Target: the PAS domain S-box protein from Paenibacillus, shown here as a sequence that may be one domain of it.

Target sequence: MHLEQIDMFDLAFNNASIGMAIVSLEGRFMKANHALCDMIGYTECDLLSLDYQHITHPDDLEESILHIQQLLDRQISSFHIEKRYIGKLGEVIWMLLTVSLVLDKSGKPLFFFLNFKI

Starting binder sequence: EEYLIAENDEQRIYVIENKNGEEYVVIRQLDNDGNEKYLVLKISEDGEPSLLGYLDKDEAEELVDEILQ

Here is the predicted structure of the unmutated complex.
């Protein structure tokens, strides 16, 4: 028996004013809220079949990969970047992205947490 | 027990372990209006996150108290 509160939590996540995503260490989307999906024109189902590189503008891809590697190498714990995303219809969308590496209590990487603001 | 993992101008990220060894992640961030919001995740034994809620401060404090109980 799960409480109605769990359903309300999902609604708050999806109705948030900022986009949010969880991305695996390998770069694949694991979870995305509705706000992000609306910002770039993908369904959650479609996003969950992709990695972040697919939706990153080609001219911003190398920098994005570098920053992710810096997180994995523990050179930084988070980064902010304004970068371009390619929406499903091919539109270019500038977003302010914040990425943090989430660790367990022993310091082992678990996943990336991303927030997205236009 | 709470473990601060990351802190910057916009975010604080904590790992919380209850007395049964279950792990949770709490991410405090500001929304577009500057209000504090808390994303609370339960971490499975496999390291998979599941969403418990996206909460205001009072709701998050109540949930964390239940977790640490």

Every structure and every effect described here is computed, not measured: each effect comes from comparing how a structure prediction model rates the interface of one design against that of another.

## L39W + P49F

This variant changes two binder strand residues, and its predicted affinity falls sharply. In the starting design, which is also the first working design, Leu39 on strand 3 packs against the target's Phe13 and Phe113. Pro49 on strand 4 rests on the target's Ile22, Met30 and Phe111. With Trp39 and Phe49 the model no longer places the binder with confidence, so no new contacts can be read. Both replacements are larger, and one or both may be too bulky for surfaces already filled. The pair does not show which matters more. The working design stays as it was.

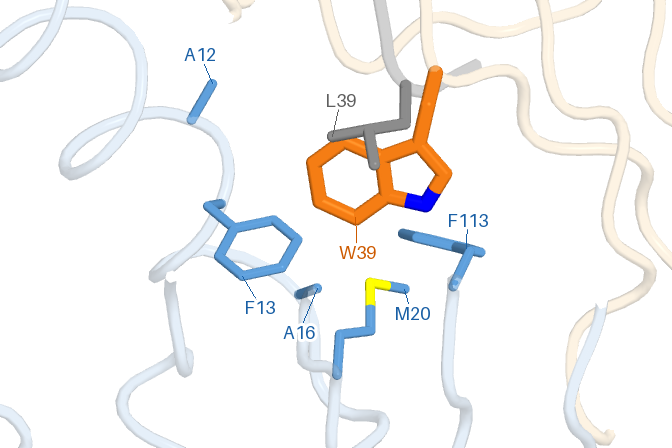
L39W on the binder, with the old side chain in gray, the new one in orange, and target residues Ala12, Phe13, Ala16, Met20 and Phe113 in blue. The close-ups each come from a single predicted structure, whose polar contacts are dashed; the text goes by what most predictions agree on, which may be fewer bonds.

## L51D + Y54F

Predicted affinity drops by a large margin when these two strand 4 substitutions are made together. Leu51 packs on the target's Asp10, Phe13 and Lys31, while Tyr54 sits against Ala12, Phe13, Ala16 and Met20. Neither new side chain has a reliable position. Y54F keeps the aromatic ring and removes only a hydroxyl, whereas L51D brings a negative charge to a spot beside Phe13 and the like-charged Asp10. That charge is a plausible cause, but the two changes are not separated. Neither is kept.

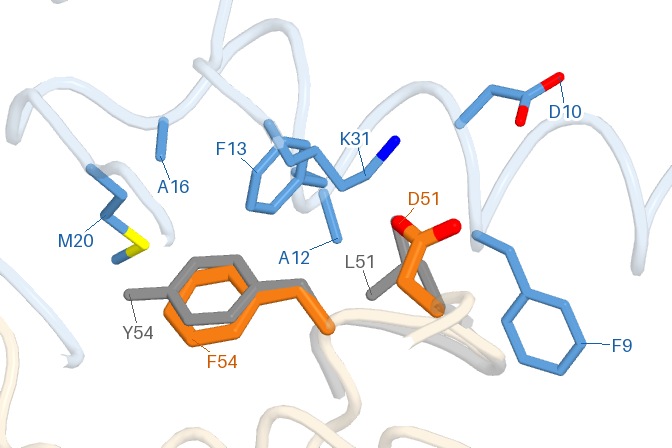
Y54F and L51D on the binder, with target residues Phe9, Asp10, Ala12, Phe13, Ala16, Met20 and Lys31.

## E23R + D31N

The outcome is again a large fall in predicted affinity. Glu23, on strand 2, lies near two target residues of opposite character: Asp104, which shares its negative charge, and Lys105, against which it packs. Asp31, at the other end of the same strand, only grazes the target's Ser17. On charge alone, Arg23 might be expected to suit Asp104, yet the model finds no dependable placement for this variant. A positive charge close to Lys105 may be part of the problem, but the contacts do not settle it. The working design does not change.

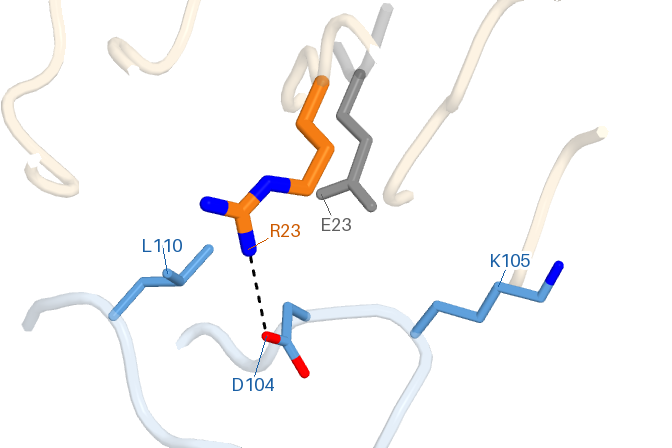
E23R on the binder, with target residues Asp104, Lys105 and Leu110.

## I27K + P49L

For this variant, predicted affinity falls steeply. Ile27, on strand 2, packs on the target's Phe113, and Pro49 covers Ile22, Met30 and Phe111. The predicted binding arrangement becomes too uncertain to read with Lys27 and Leu49 in place. I27K puts a charged side chain where a greasy one faced an aromatic ring, which probably costs something. P49L stays hydrophobic, so polarity cannot be the objection to it, and its own share is unknown. Both substitutions are dropped.

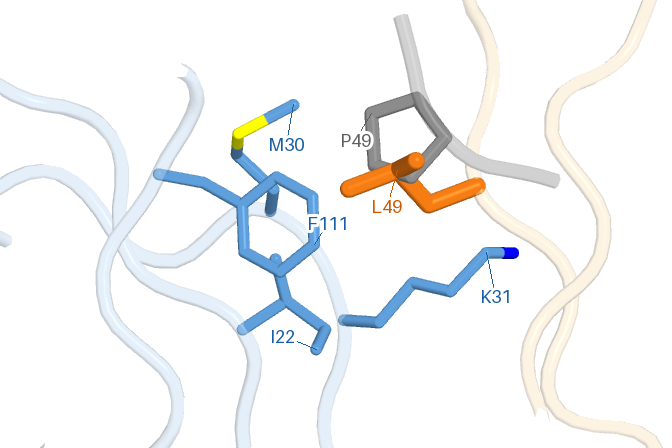
P49L on the binder, with target residues Ile22, Met30, Lys31 and Phe111.

## E17D + E23A

Shortening one acid and removing another lowers predicted affinity sharply. Glu17, on strand 1, packs on the target's Lys105 and forms a salt bridge with it, and Asp17 keeps both contacts. Ala23, by contrast, has no lasting contact with the target, where Glu23 packed on Lys105. There are losses further off too: Val15 no longer packs on Lys105, and Gln29 gives up both its packing on Phe113 and its hydrogen bond to Asn115. Taking a negative charge away from Lys105 may weaken this edge, although the pair leaves the split between positions open. The working design is retained.

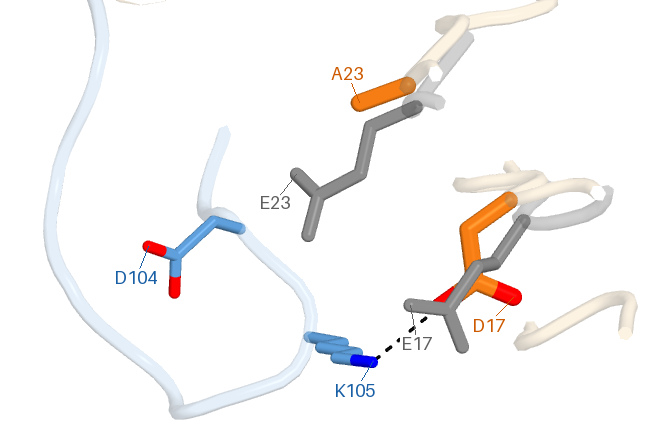
E17D and E23A on the binder, with target residues Asp104 and Lys105.

## Q11M + L41R

Predicted affinity goes down heavily here. Gln11 lies in a loop and hydrogen bonds to the target's Ser100. Leu41, in the middle of the sheet on strand 3, packs on Ile22 and Phe111. The model offers no trustworthy pose for Met11 and Arg41, so what replaces those contacts is unknown. The likelier culprit is L41R, which sets a positive charge against two hydrophobic target residues, but Q11M is not tested alone. Neither substitution goes forward.

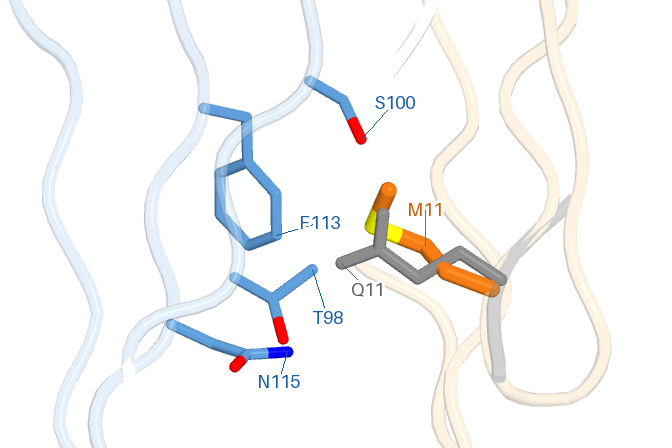
Q11M on the binder, with the variant laid onto the earlier design's pose and target residues Thr98, Ser100, Phe113 and Asn115.

## I5Y + I43F

Two isoleucines become aromatic, and predicted affinity falls by a wide margin. Ile5, in the loop near the start of the binder, packs on the target's Leu103. Ile43, on strand 3, packs on Leu110 and Phe111. Tyr5 and Phe43 have no position the model is sure of. Since both sites already hold well-packed hydrophobic side chains, the extra size may be hard to accommodate at one or both. The starting design is still the one to build on.

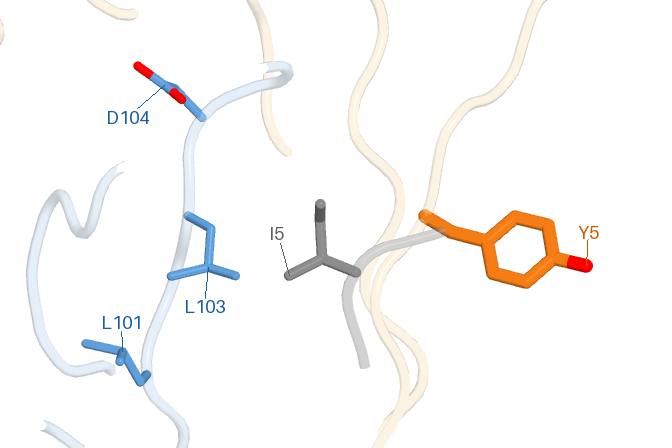
I5Y on the binder, with the variant laid onto the earlier design's pose and target residues Leu101, Leu103 and Asp104.

## A6K + L51I

Predicted affinity rises with this pair, and both substitutions enter the working design. Ala6, in the first loop, has no steady contact with the target, whereas Lys6 hydrogen bonds to Ser78 and packs on Ser78 and Ser100. At position 51 the contacts narrow: Leu51 touched Asp10, Phe13 and Lys31, while Ile51 packs on Phe13 alone. Leu55 also loses its packing on Phe9. The gain may come from the new polar contacts of Lys6, with Ile51 preserving a hydrophobic side chain on Phe13, but the two are never tested apart.

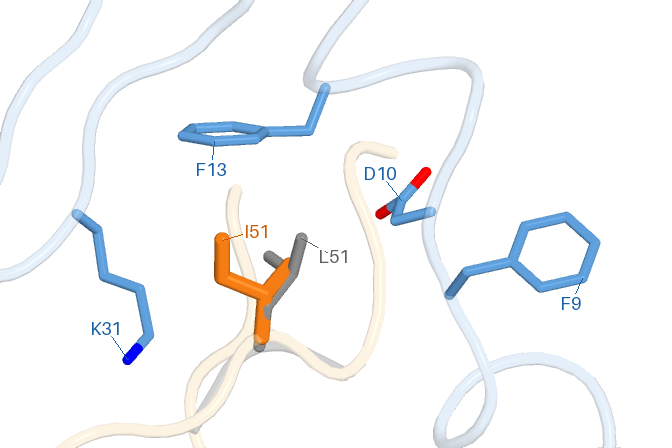
L51I on the binder, with target residues Phe9, Asp10, Phe13 and Lys31.

## D31E + L41Q

Measured against the updated working design, this variant has lower predicted affinity, by a plain margin. Glu31 does little more than Asp31 did, brushing the target's Ala16 and Ser17. Gln41 makes only light contact with Ile22 and Phe111, where Leu41 packed firmly. Elsewhere Glu10 gains a salt bridge with the target's Lys117, and Gln29 trades its packing on Phe113 for packing on Ile18. A polar side chain probably serves poorly between Ile22 and Phe111, and the new salt bridge does not make up the difference. Leu41 and Asp31 remain.

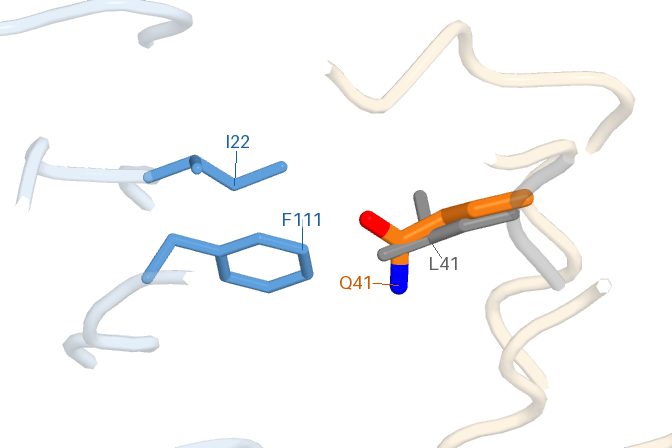
L41Q on the binder, with target residues Ile22 and Phe111.

## E10I + Q11P

This loop pair raises predicted affinity, and both changes are carried forward. In the working design Glu10 only skims the target's His80 and Thr98, and Ile10 is no more engaged, touching Ser78 and Thr98 lightly. Gln11 hydrogen bonds to Ser100 and packs on Phe113. Pro11 gives up that hydrogen bond but packs on both Thr98 and Phe113. Nearby, Ile5 moves its packing from Leu103 to His80, Asn32 gains a hydrogen bond to Ser17, Tyr3 loses Lys105, and Lys6 loses its hydrogen bond to Ser78. Added hydrophobic packing by Pro11 is a reasonable explanation, though Ile10 could also contribute.

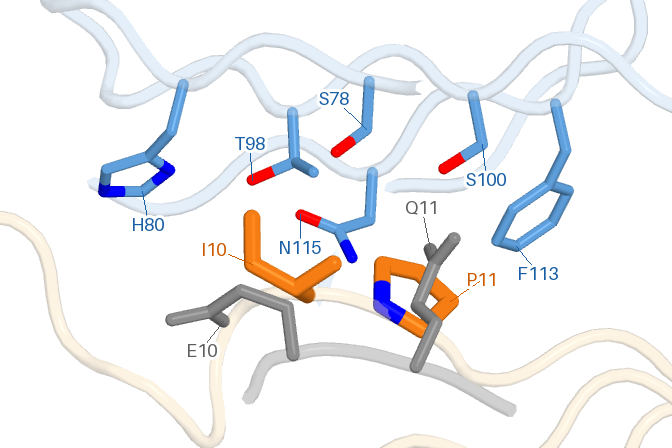
Q11P and E10I on the binder, with target residues Ser78, His80, Thr98, Ser100, Phe113 and Asn115.

## K19P + E61Q

Predicted affinity is essentially unchanged. Lys19 lies in a loop and Glu61 on the binder's helix, and neither has a steady contact with the target before or after substitution. With both sites away from the interface, the flat result is what one would expect. The working design keeps Lys19 and Glu61.

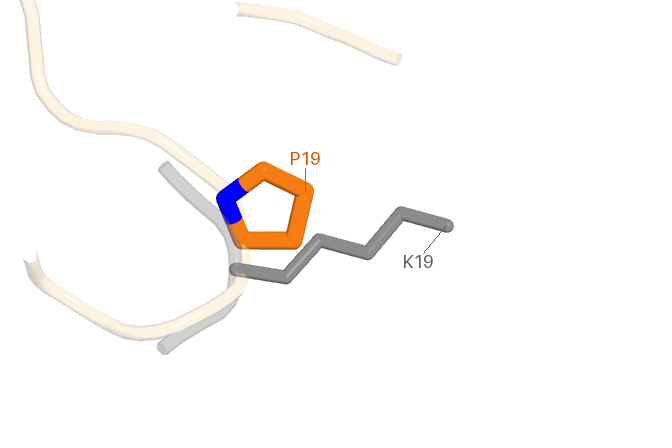
K19P on the binder, with no target residue close enough to be drawn.

## I13Y + I51H

Predicted affinity falls, though the new side chains make more contacts than the old. Ile13, on strand 1, packs on the target's Val102. Tyr13 keeps that packing and adds hydrogen bonds to the backbone of Leu101 and Leu103. Ile51 packs on Phe13, while His51 reaches Phe9, Asp10 and Phe13 and hydrogen bonds to Asp10. The contacts therefore do not explain the loss. One possibility is that a polar ring is a poorer partner for Phe13 than a plain hydrophobic side chain. Both isoleucines stay.

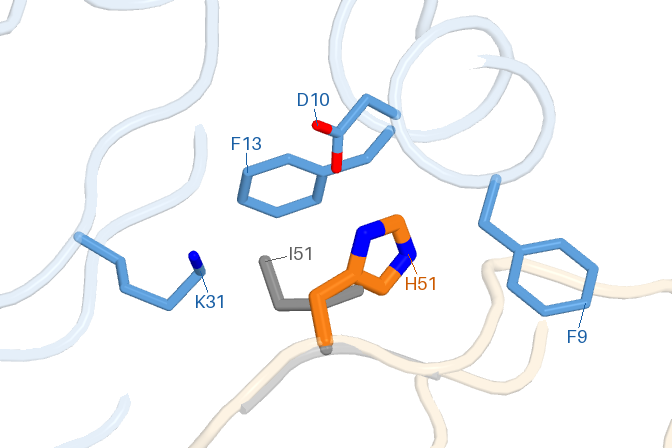
I51H on the binder, with target residues Phe9, Asp10, Phe13 and Lys31.

## G47D + G53A

The model sees no real difference in predicted affinity. Both glycines are on strand 4 and touch the target only lightly, Gly47 at Leu110 and Phe111 and Gly53 at Asp10. Asp47 forms a salt bridge with the target's Lys108 and packs on Leu110, and Ala53 packs on Phe9. Against these gains, Asn32 loses a hydrogen bond to Ser17, which may offset them. The glycines are left in place.

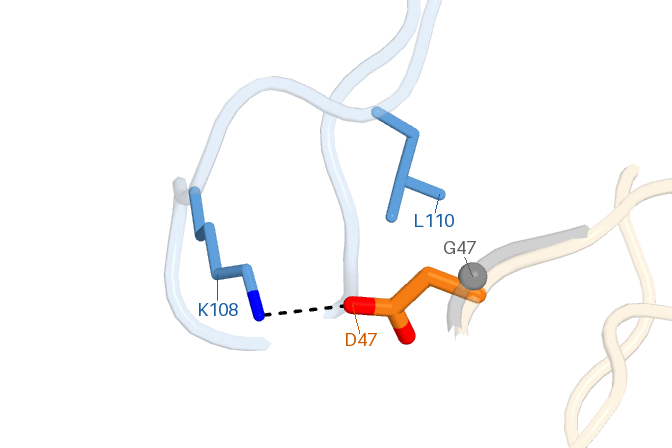
G47D on the binder, with target residues Lys108 and Leu110.

## N32D + I51T

Here predicted affinity falls far. Asn32, in a loop, hydrogen bonds to both the side chain and the backbone of the target's Ser17 and packs on it. Asp32 keeps only the side-chain hydrogen bond. Thr51 still packs on Phe13, as Ile51 did, but it is smaller and more polar. The lost contacts at Ser17 are the clearest change and probably matter, with a possible further cost from Thr51. The working design keeps Asn32 and Ile51.

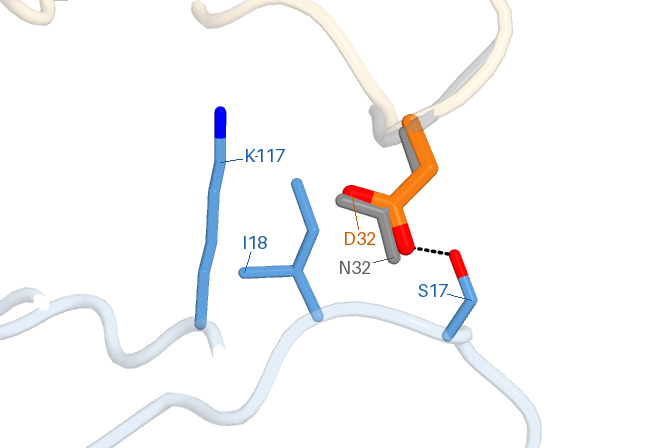
N32D on the binder, with target residues Ser17, Ile18 and Lys117.

## E17Y + E23W

Replacing both acids with large aromatics brings a steep fall in predicted affinity. Glu17 holds its salt bridge with the target's Lys105, and Glu23 still sits near the like-charged Asp104. No reliable pose emerges for Tyr17 and Trp23. Losing the negative charge that pairs with Lys105 is a likely cost, and the added bulk may be another. The two glutamates are kept.

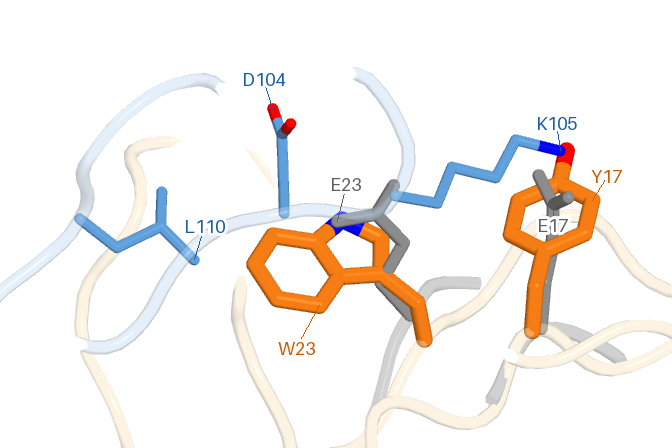
E23W and E17Y on the binder, with target residues Asp104, Lys105 and Leu110.

## D9A + G47D

Predicted affinity holds level. Asp9, in the first loop, packs on the target's His80, while Ala9 only brushes Thr98. Asp47 again forms a salt bridge with Lys108 and packs on Leu110, but Pro11 loses its packing on Thr98. Small gains and losses may cancel, and the pair cannot show whether either substitution matters alone. Neither is adopted.

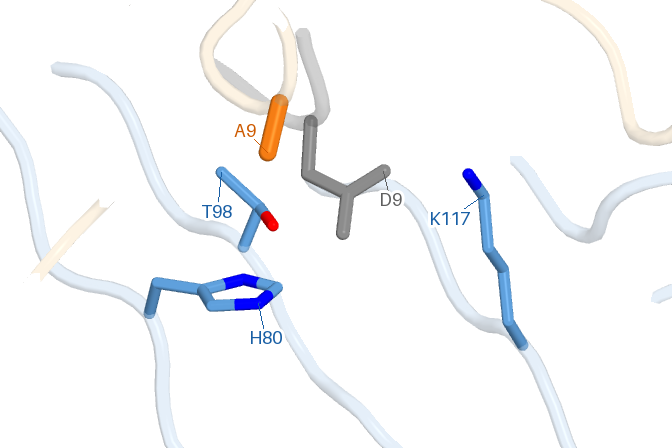
D9A on the binder, with target residues His80, Thr98 and Lys117.

## The final design

The best design overall is the working design that carries A6K, L51I, E10I and Q11P. Its predicted affinity is higher than that of the starting design, and its modelled interface is confident.

Final binder sequence: EEYLIKENDIPRIYVIENKNGEEYVVIRQLDNDGNEKYLVLKISEDGEPSILGYLDKDEAEELVDEILQ

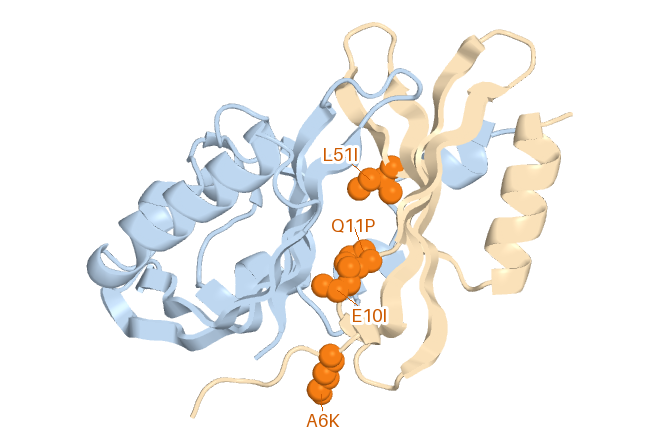
The whole final complex, with the target in pale blue, the binder in pale orange, and the side chains that differ from the start as orange spheres.

## What this target wants from a binder

The predictions favor a hydrophobic sheet laid over the target's own greasy strands. Leu39, Leu41, Ile43 and Pro49 cover Phe13, Ile22, Met30, Leu110, Phe111 and Phe113, while Ile13 and Val25 pack on Val102 and Ile27 on Phe113. Compact, uncharged side chains look best here. Every variant that alters one of the tested positions among these (13, 27, 39, 41, 43 and 49) loses predicted affinity, whether the newcomer is larger, polar or charged, though always alongside a second change. Position 41 gives the steadiest warning, since both Arg and Gln go with a loss.

Position 51, facing Phe13, appears to want a plain hydrophobic side chain. Ile is part of an improved pair, while Asp, His and Thr all appear in weaker ones. Tyr54 fills the neighboring surface around Phe13 and Met20, and its hydroxyl has not been tested separately.

At the edge, the predictions favor keeping acids at 17 and 23 near Lys105, even with Asp104 close by. Asn32 looks worth keeping for its hydrogen bonds to Ser17.

The first loop is more forgiving. Pro11, packed on Thr98 and Phe113, belongs to a favorable pair, as does Lys6, although its hydrogen bond to Ser78 does not last into the final design. New contacts alone are a poor guide: the salt bridge from Asp47 to Lys108 appears twice without a predicted gain. The next useful step would be to test the paired substitutions one at a time.